Engineer: The target is 5-formyltetrahydrofolate cyclo-ligase from Paenalcaligenes hominis.

Target sequence: MTNYHDLRQQLLHLRAAQESRDTRRGALLMRGRLFTWLNQYRQHRPEPQQPLHIAAYWALAHEPDLGPLLVQWAEEEAIHVSLPCVVGPDSPLVFKPWHPGQAMKKAAFGVLEPDTPELAPDPEIILVPTLGFTRQGDRLGYGKGYYDRTLADLTARQQTFTTIGLSWAVGDLSQMDYVAAAHDVPLDAVLTDKGWPKPAPL

Starting minibinder: MDLSDIEKIVKDFMRWLKIILRYLKSKNDDDDDDFEEYVESIYRKIYKAFEEVVKKYKNESGIPASELSDALLESLADIIEELE

Modelled complex:
Amino acid sequence: MTNYHDLRQQLLHLRAAQESRDTRRGALLMRGRLFTWLNQYRQHRPEPQQPLHIAAYWALAHEPDLGPLLVQWAEEEAIHVSLPCVVGPDSPLVFKPWHPGQAMKKAAFGVLEPDTPELAPDPEIILVPTLGFTRQGDRLGYGKGYYDRTLADLTARQQTFTTIGLSWAVGDLSQMDYVAAAHDVPLDAVLTDKGWPKPAPL
Amino acid sequence: MDLSDIEKIVKDFMRWLKIILRYLKSKNDDDDDDFEEYVESIYRKIYKAFEEVVKKYKNESGIPASELSDALLESLADIIEELE
């Protein structure tokens, strides 16, 4: 049986050991890949004039920095960015609208959340923080299950969405003794600083 | 990938680049001519690098659009690293 705790600690160490020059370059490449993918995705939407709701996240230490891209997206009227908020230890996340200048508050685990009572609509695209991944889209998260519960809730409410796991390439589990649970639903896509191990659909 | 696909990809990247450079210019306090020339020299350097990447791919049929996009991103990343 996979020891997920030990595996998470190993991956956290690998992330922290990366040189800042390499992570700055890698984050730039990831933002560019998301930018170009979204431009193509928008052209292929059935109703391209409708607002596009993207659930993103604010990067933690040693995660790829998405900040400049989120600012750029939020400045477009047709793109609505939201960020996750924790409402309880066993509950799905809720998403709240975000824009540059939105008041933020520090919440559980030091995560910054929009300081607003407003809830965002259910997202069409969900960026998922991903500590480890397989090329089939299996995801190893930080162990709290928030995104797993959130994706299950959206699916149970029959929402249609695209998931994109964002990870460093050092998080590739393909050569490790990792076994995904049989009931896990893979991410639709995985993006890293080295490219798309699992390409995003259009 | 045909010529119109290439032109569209390059146009999207040049638009993204202009937004980044405008942001950098707005963080400078004023109309400092030395800073404006610095920003313009960065733009010219990136534009030249993009031309070289496009030239390489222009004569090759069957190349996926993602490969050109990756080449342009790598070229941009190289230039940004030189500025740091």
């Amino acid at each position: 049986m996979t020891n997920y705790h030990d595996l998470r600690q190993q991956l956290l160490h690998l992330r922290a050991a990366q040189e800042s020059r390499d992570t700055r370059r890698g984050a730039l490449l990831m933002r560019g890949r998301l930018f170009t993918w979204l431009n193509q995705y928008r052209q292929h939407r059935p109703e391209p004039q409708q607002p596009l709701h993207i659930a993103a996240y604010w990067a933690l230490a040693h995660e790829p920095d998405l900040g400049p891209l989120l600012v750029q997206w939020a400045e477009e009227e047709a793109i609505h960015v939201s960020l996750p908020c924790v409402v309880g230890p066993d509950s799905p996340l809720v998403f709240k609208p975000w824009h540059p200048g939105q008041a933020m508050k520090k919440a559980a685990f030091g995560v910054l959340e929009p300081d607003t009572p407003e809830l965002a609509p259910d997202p069409e695209i969900i960026l998922v923080p991903t500590l480890g991944f397989t090329r089939q889209g299996d995801r190893l998260g930080y162990g709290k299950g928030y995104y797993d519960r959130t994706l299950a809730d959206l699916t149970a409410r029959q929402q249609t969405f695209t998931t994109i796991g964002l990870s460093w390439a050092v998080g590739d589990l393909s050569q490790m003794d990792y076994v995904a649970a049989a009931h896990d639903v893979p991410l639709d896509a995985v993006l890293t600083d080295k490219g798309w191990p699992k390409p995003a659909p259009l | 990938m045909d010529l119109s696909d290439i032109e569209k990809i390059v146009k999207d990247f040049m638009r993204w680049l202009k937004i980044i450079l405008r942001y950098l210019k707005s963080k400078n306090d004023d109309d400092d001519d030395d800073f404006e020339e610095y920003v313009e020299s960065i733009y010219r350097k990136i534009y030249k690098a993009f031309e070289e990447v496009v030239k390489k791919y222009k004569n090759e049929s069957g190349i996926p659009a993602s490969e050109l996009s990756d080449a342009l991103l790598e070229s941009l990343a190289d230039i940004i690293e030189e500025l740091e």

Analyst: All structures and changes in binding discussed here are computed predictions, not measurements.

Engineer: What does D70Y+E74F do in the first round?

Analyst: On binder helix 3, D70 forms a salt bridge with target R33, while E74 pairs with target R25 and rests against L29. The modelled interface deteriorates. The variant cannot be placed reliably, so its contacts are unknown. Removing two polar partners of the arginines is a plausible cause.

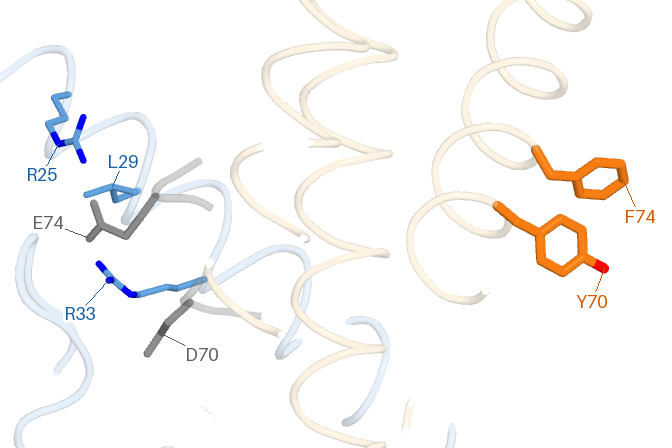
D70Y+E74F is overlaid on the earlier pose, with old side chains gray, new ones orange, and target R25, L29 and R33 blue. Dashes in these pictures mark polar contacts in a single prediction; a bond that most other predictions lack is treated as absent in the text.

Engineer: And E74L+A77G, again from the starting design?

Analyst: Binder E74 and A77 both meet target R25, one by charge and one by packing. Again the modelled interface deteriorates, leaving no dependable pose. Leucine's side chain cannot hydrogen-bond and glycine may loosen the helix, so either edit could be responsible.

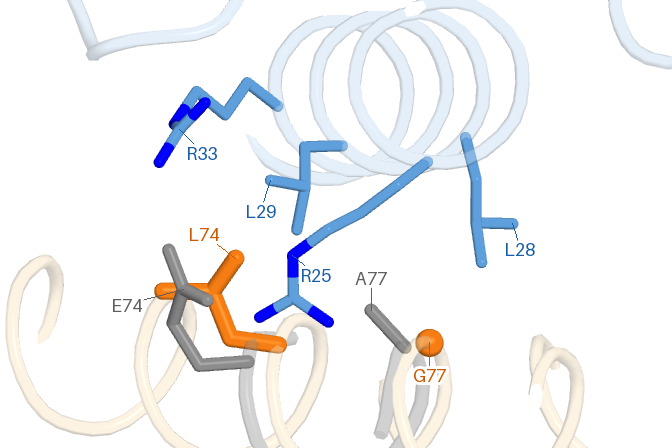
E74L+A77G is overlaid on the earlier pose beside target R25, L28, L29 and R33.

Engineer: What about I20E?

Analyst: I20, on binder helix 1, has no consistent target contact. The modelled interface improves greatly, and this becomes the working design. E20 lies against target L28 and forms a salt bridge with R31. Binder Y23 gains contacts with target D65 and P68, though binder W16 loses its hydrogen bond to target Q72. Glutamate probably suits this spot by offering methylenes to the leucine and a charge to the arginine.

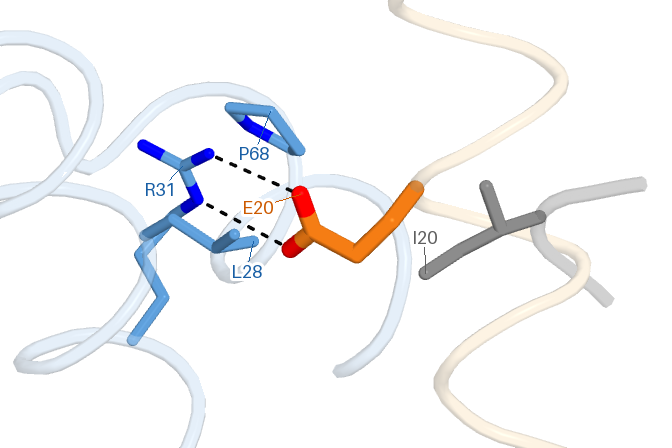
I20E is shown with target L28, R31 and P68.

Engineer: How does E20D+L73A compare with that?

Analyst: Binder E20 holds target L28 and R31, while L73 on helix 3 covers target G32 and R33. The modelled interface deteriorates sharply. D20 keeps the salt bridge but loses L28, A73 reaches only R33, and the binder shifts. Shortening both side chains likely costs packing, but this round cannot apportion the loss.

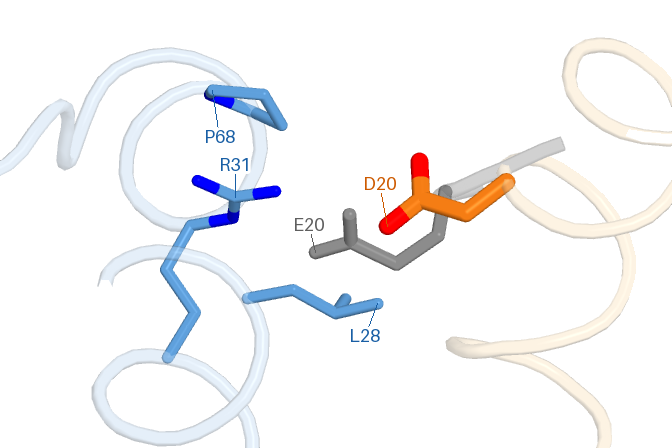
E20D appears beside target L28, R31 and P68.

Engineer: What happens with W16V?

Analyst: W16 on helix 1 spreads across target L28, R31, G32, F35 and Q72. With valine the modelled interface improves, and the edit is kept. V16 touches just G32 and F35, but binder R15 and I19 now also reach F35, and binder D12 meets target N39. The smaller side chain may let the helix settle closer.

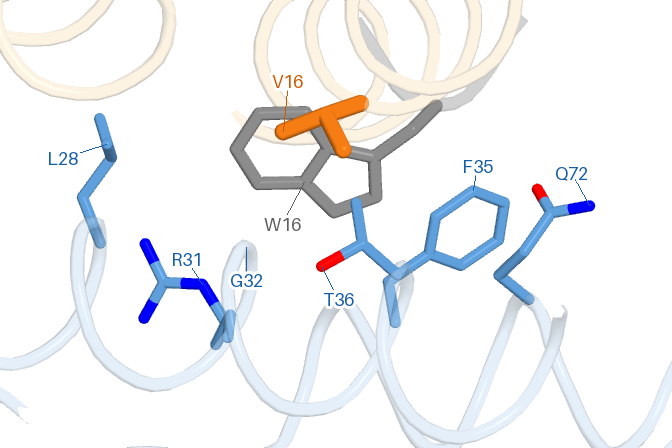
W16V is shown among target L28, R31, G32, F35, T36 and Q72.

Engineer: And Y23Q+A77I?

Analyst: Binder Y23 leans on target P68, and binder A77 on target R25 and L29. This round brings a large deterioration of the modelled interface, with no trustworthy placement. Losing the ring against proline could matter, as could crowding a branched side chain into alanine's space.

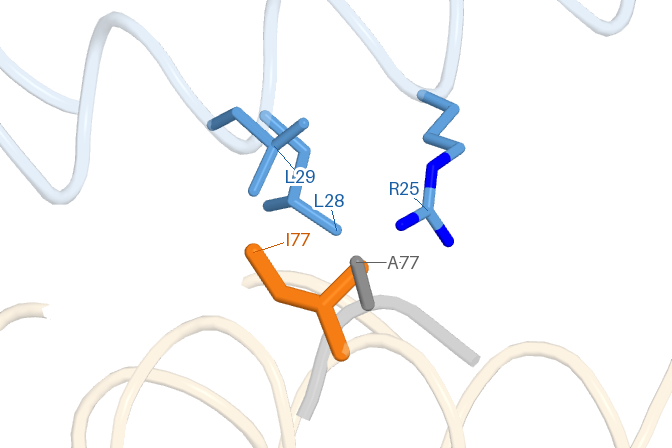
A77I is drawn with target R25, L28 and L29.

Engineer: How does A77S+I80R fare?

Analyst: Binder A77 sits against target R25 and L29, and I80, a turn further along, against target L28. The modelled interface deteriorates severely, and the pose is too uncertain to read. Both edits put polar groups on a hydrophobic patch, and the target's arginines may also repel the added positive charge.

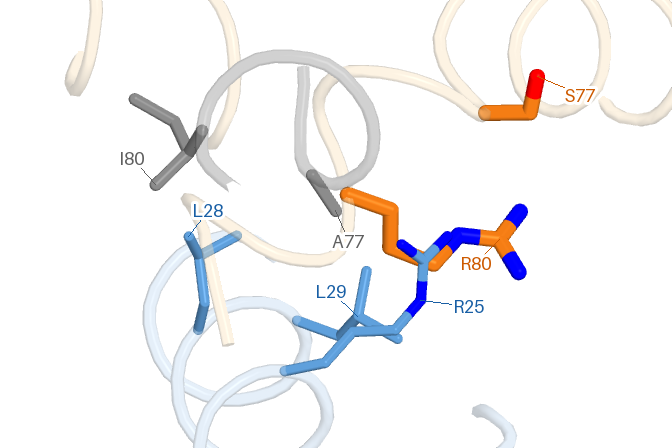
A77S+I80R is overlaid on the earlier pose near target R25, L28 and L29.

Engineer: What comes of I19L+L76Y?

Analyst: I19 on helix 1 contacts target F35, P68 and Q72, while L76 on helix 3 contacts target L28. The modelled interface deteriorates markedly. Y76 still meets L28, but L19 retains only Q72, and binder D12, V16 and E20 lose packing too. Leucine's shape may fit poorly, or the bulky tyrosine may displace its neighbours.

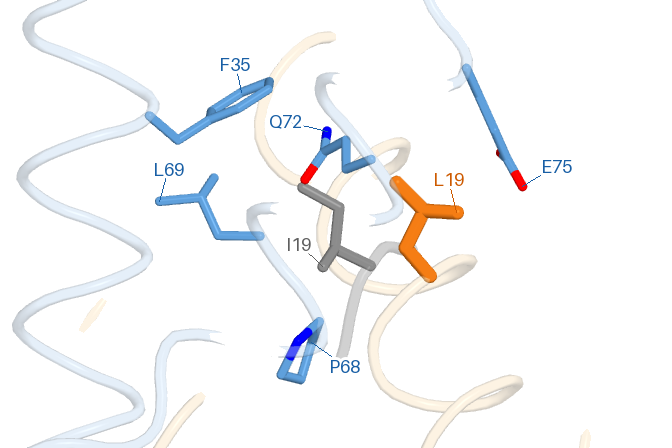
I19L appears with target F35, P68, L69, Q72 and E75.

Engineer: What does D70G do on its own?

Analyst: Binder D70 supplies the salt bridge to target R33. Without it, the modelled interface deteriorates. G70 only grazes R33, and binder R22 loses a hydrogen bond to target Q72. The missing charge is the likely cause, perhaps compounded by glycine's flexibility.

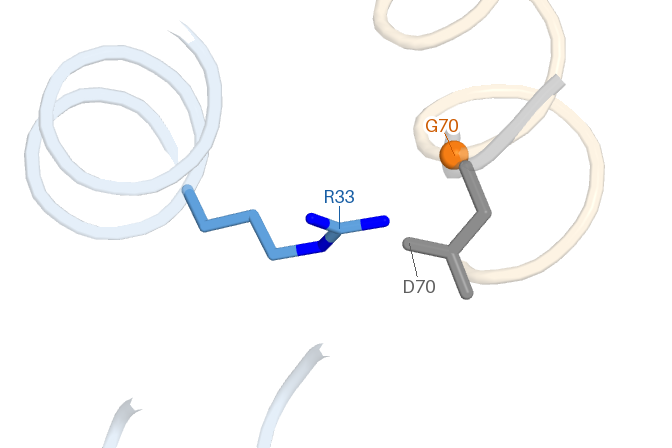
D70G is shown opposite target R33.

Engineer: And F13Q+E74H?

Analyst: F13 on helix 1 rests on target T36, and binder E74 pairs with target R25. Here the modelled interface improves, so both edits join I20E and W16V in the working design. Q13 hardly reaches T36, whereas H74 hydrogen-bonds to R25, including through backbone, and lies against target L29. Nearby packing rearranges, with binder E81 moving its packing from target R21 to R25. Histidine may help by combining a ring with polar atoms, although neither edit is tested alone.

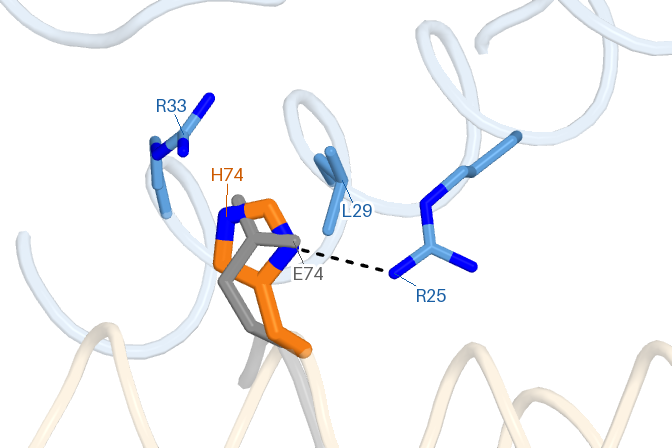
E74H is drawn beside target R25, L29 and R33.

Engineer: What about E60I?

Analyst: E60 lies in a binder loop with no lasting target contact. The modelled interface is essentially unchanged, and the edit is not kept. Despite a few contact changes elsewhere, I60 finds no partner either, probably because it is too far away.

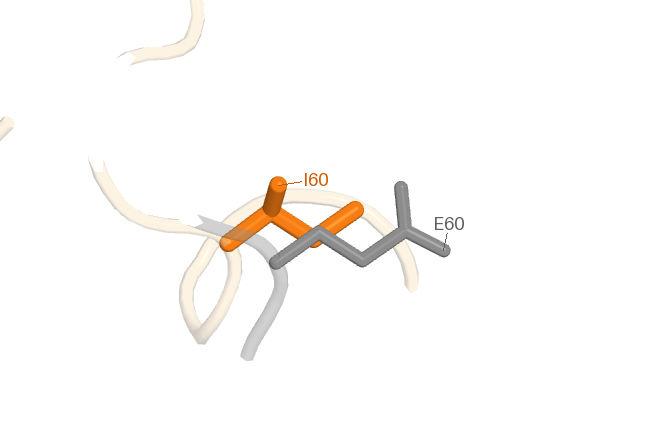
E60I is shown with no target residue near enough to draw.

Engineer: How does R22E+A77R turn out?

Analyst: R22 on helix 1 forms a salt bridge with target E75, and binder A77 now nestles against target R25 and L28. The modelled interface deteriorates. E22 loses the bridge and merely brushes target Q72. R77 contacts target R25, L28 and L29 but brings like charges together, and binder H74 loses a hydrogen bond to R25. Charge mismatch at either site could explain it.

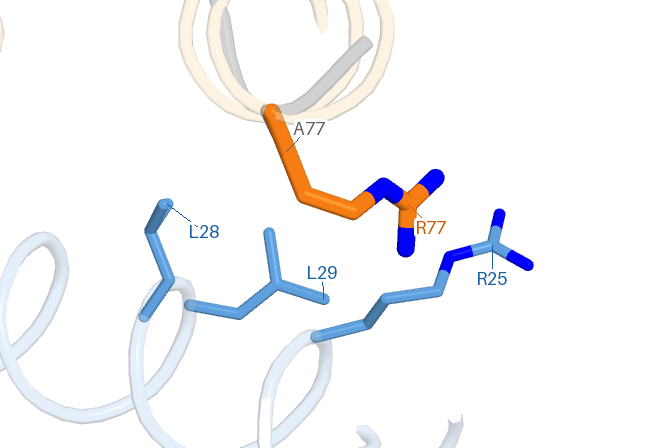
A77R appears with target R25, L28 and L29.

Engineer: And K25G+D70E?

Analyst: K25 on binder helix 1 has no regular target partner, while binder D70 pairs with target R33. The modelled interface holds about level, and the working design stays as it is. G25 remains out of contact and E70 preserves the salt bridge, suggesting that either acid serves there.

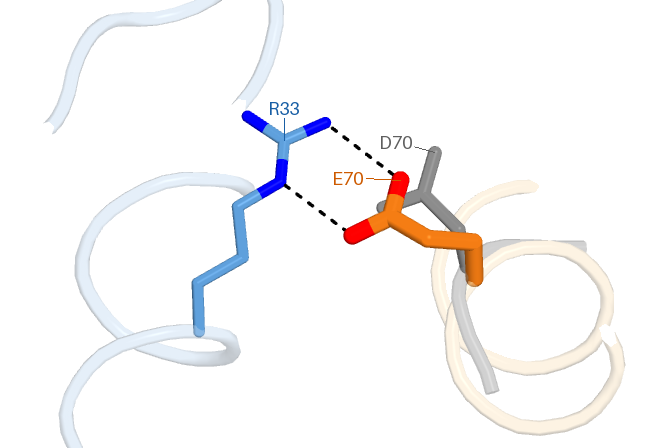
D70E is drawn next to target R33.

Engineer: What follows from I19F+I42E?

Analyst: Binder I19 touches target F35, P68 and Q72, while I42 on helix 2 is off the interface. With this pair the modelled interface deteriorates. F19 trades F35 for target V71, and E42 gains no partner. Losing F35 may matter, but the new charge could also disturb the binder's fold.

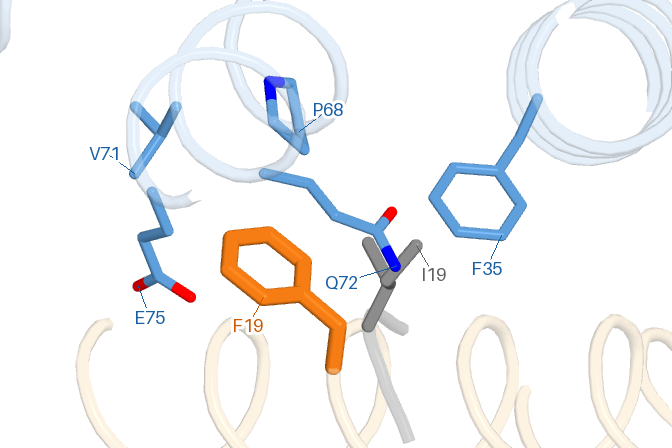
I19F is shown among target F35, P68, V71, Q72 and E75.

Engineer: What does E20D do by itself?

Analyst: Binder E20 still lies along target L28 and pairs with R31. The modelled interface deteriorates steeply. Yet D20 keeps both interactions, so the contacts do not explain the drop. Glutamate's extra methylene may allow better geometry, which would also fit the earlier E20D+L73A result.

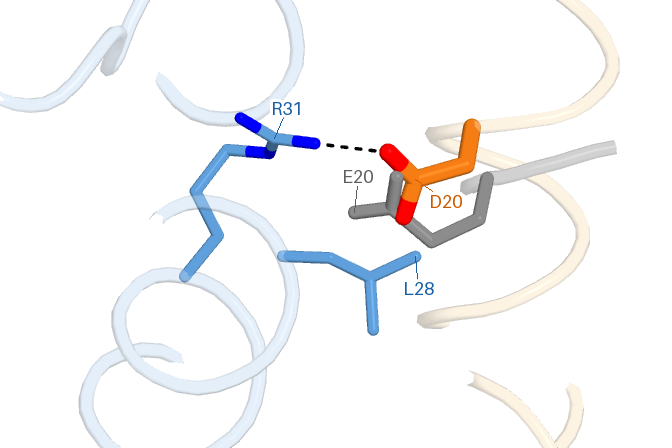
E20D appears with target L28 and R31.

Engineer: And L76V?

Analyst: Binder L76 now only skims target L28. There is no appreciable change in the modelled interface, and leucine stays. V76 makes no persistent contact, suggesting that this position contributes little.

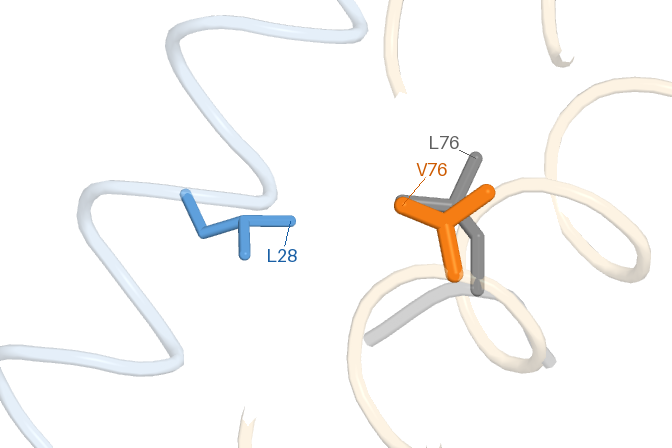
L76V is shown near target L28.

Engineer: Which design is best overall?

Analyst: The working design carrying F13Q+W16V+I20E+E74H. Its interface is confidently predicted and greatly improved over the start.

Final sequence: MDLSDIEKIVKDQMRVLKIELRYLKSKNDDDDDDFEEYVESIYRKIYKAFEEVVKKYKNESGIPASELSDALLHSLADIIEELE

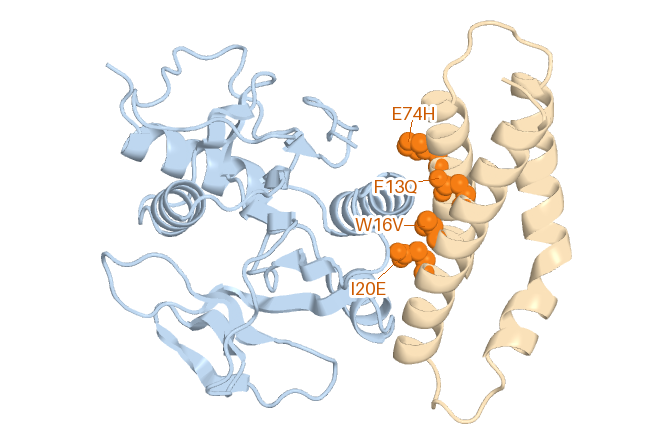
The whole final complex shows the target in pale blue, the binder in pale orange, and the side chains from F13Q+W16V+I20E+E74H as orange spheres.

Engineer: So what does this target want from a binder?

Analyst: The predictions favor compact hydrophobic side chains over target L28, L29, G32 and F35, bordered by complementary charges. On binder helix 1, the clearest preferences are glutamate at 20, facing target R31, and valine over tryptophan at 16. Binder I19 and Y23 cover target P68, while binder R15 and R22 pair with target E76 and E75.

On helix 3, they favor an acid at 70 for target R33, with binder D78, E81 and E84 meeting target R25, R21 and R24. Binder L73, A77 and I80 supply packing and H74 adds hydrogen bonds, though support for these four comes from paired edits.

The predictions argue against shortening binder E20 or removing the acid at 70. Less certainly, they disfavor replacing binder I19 or A77, or placing positive charge near the target's arginines.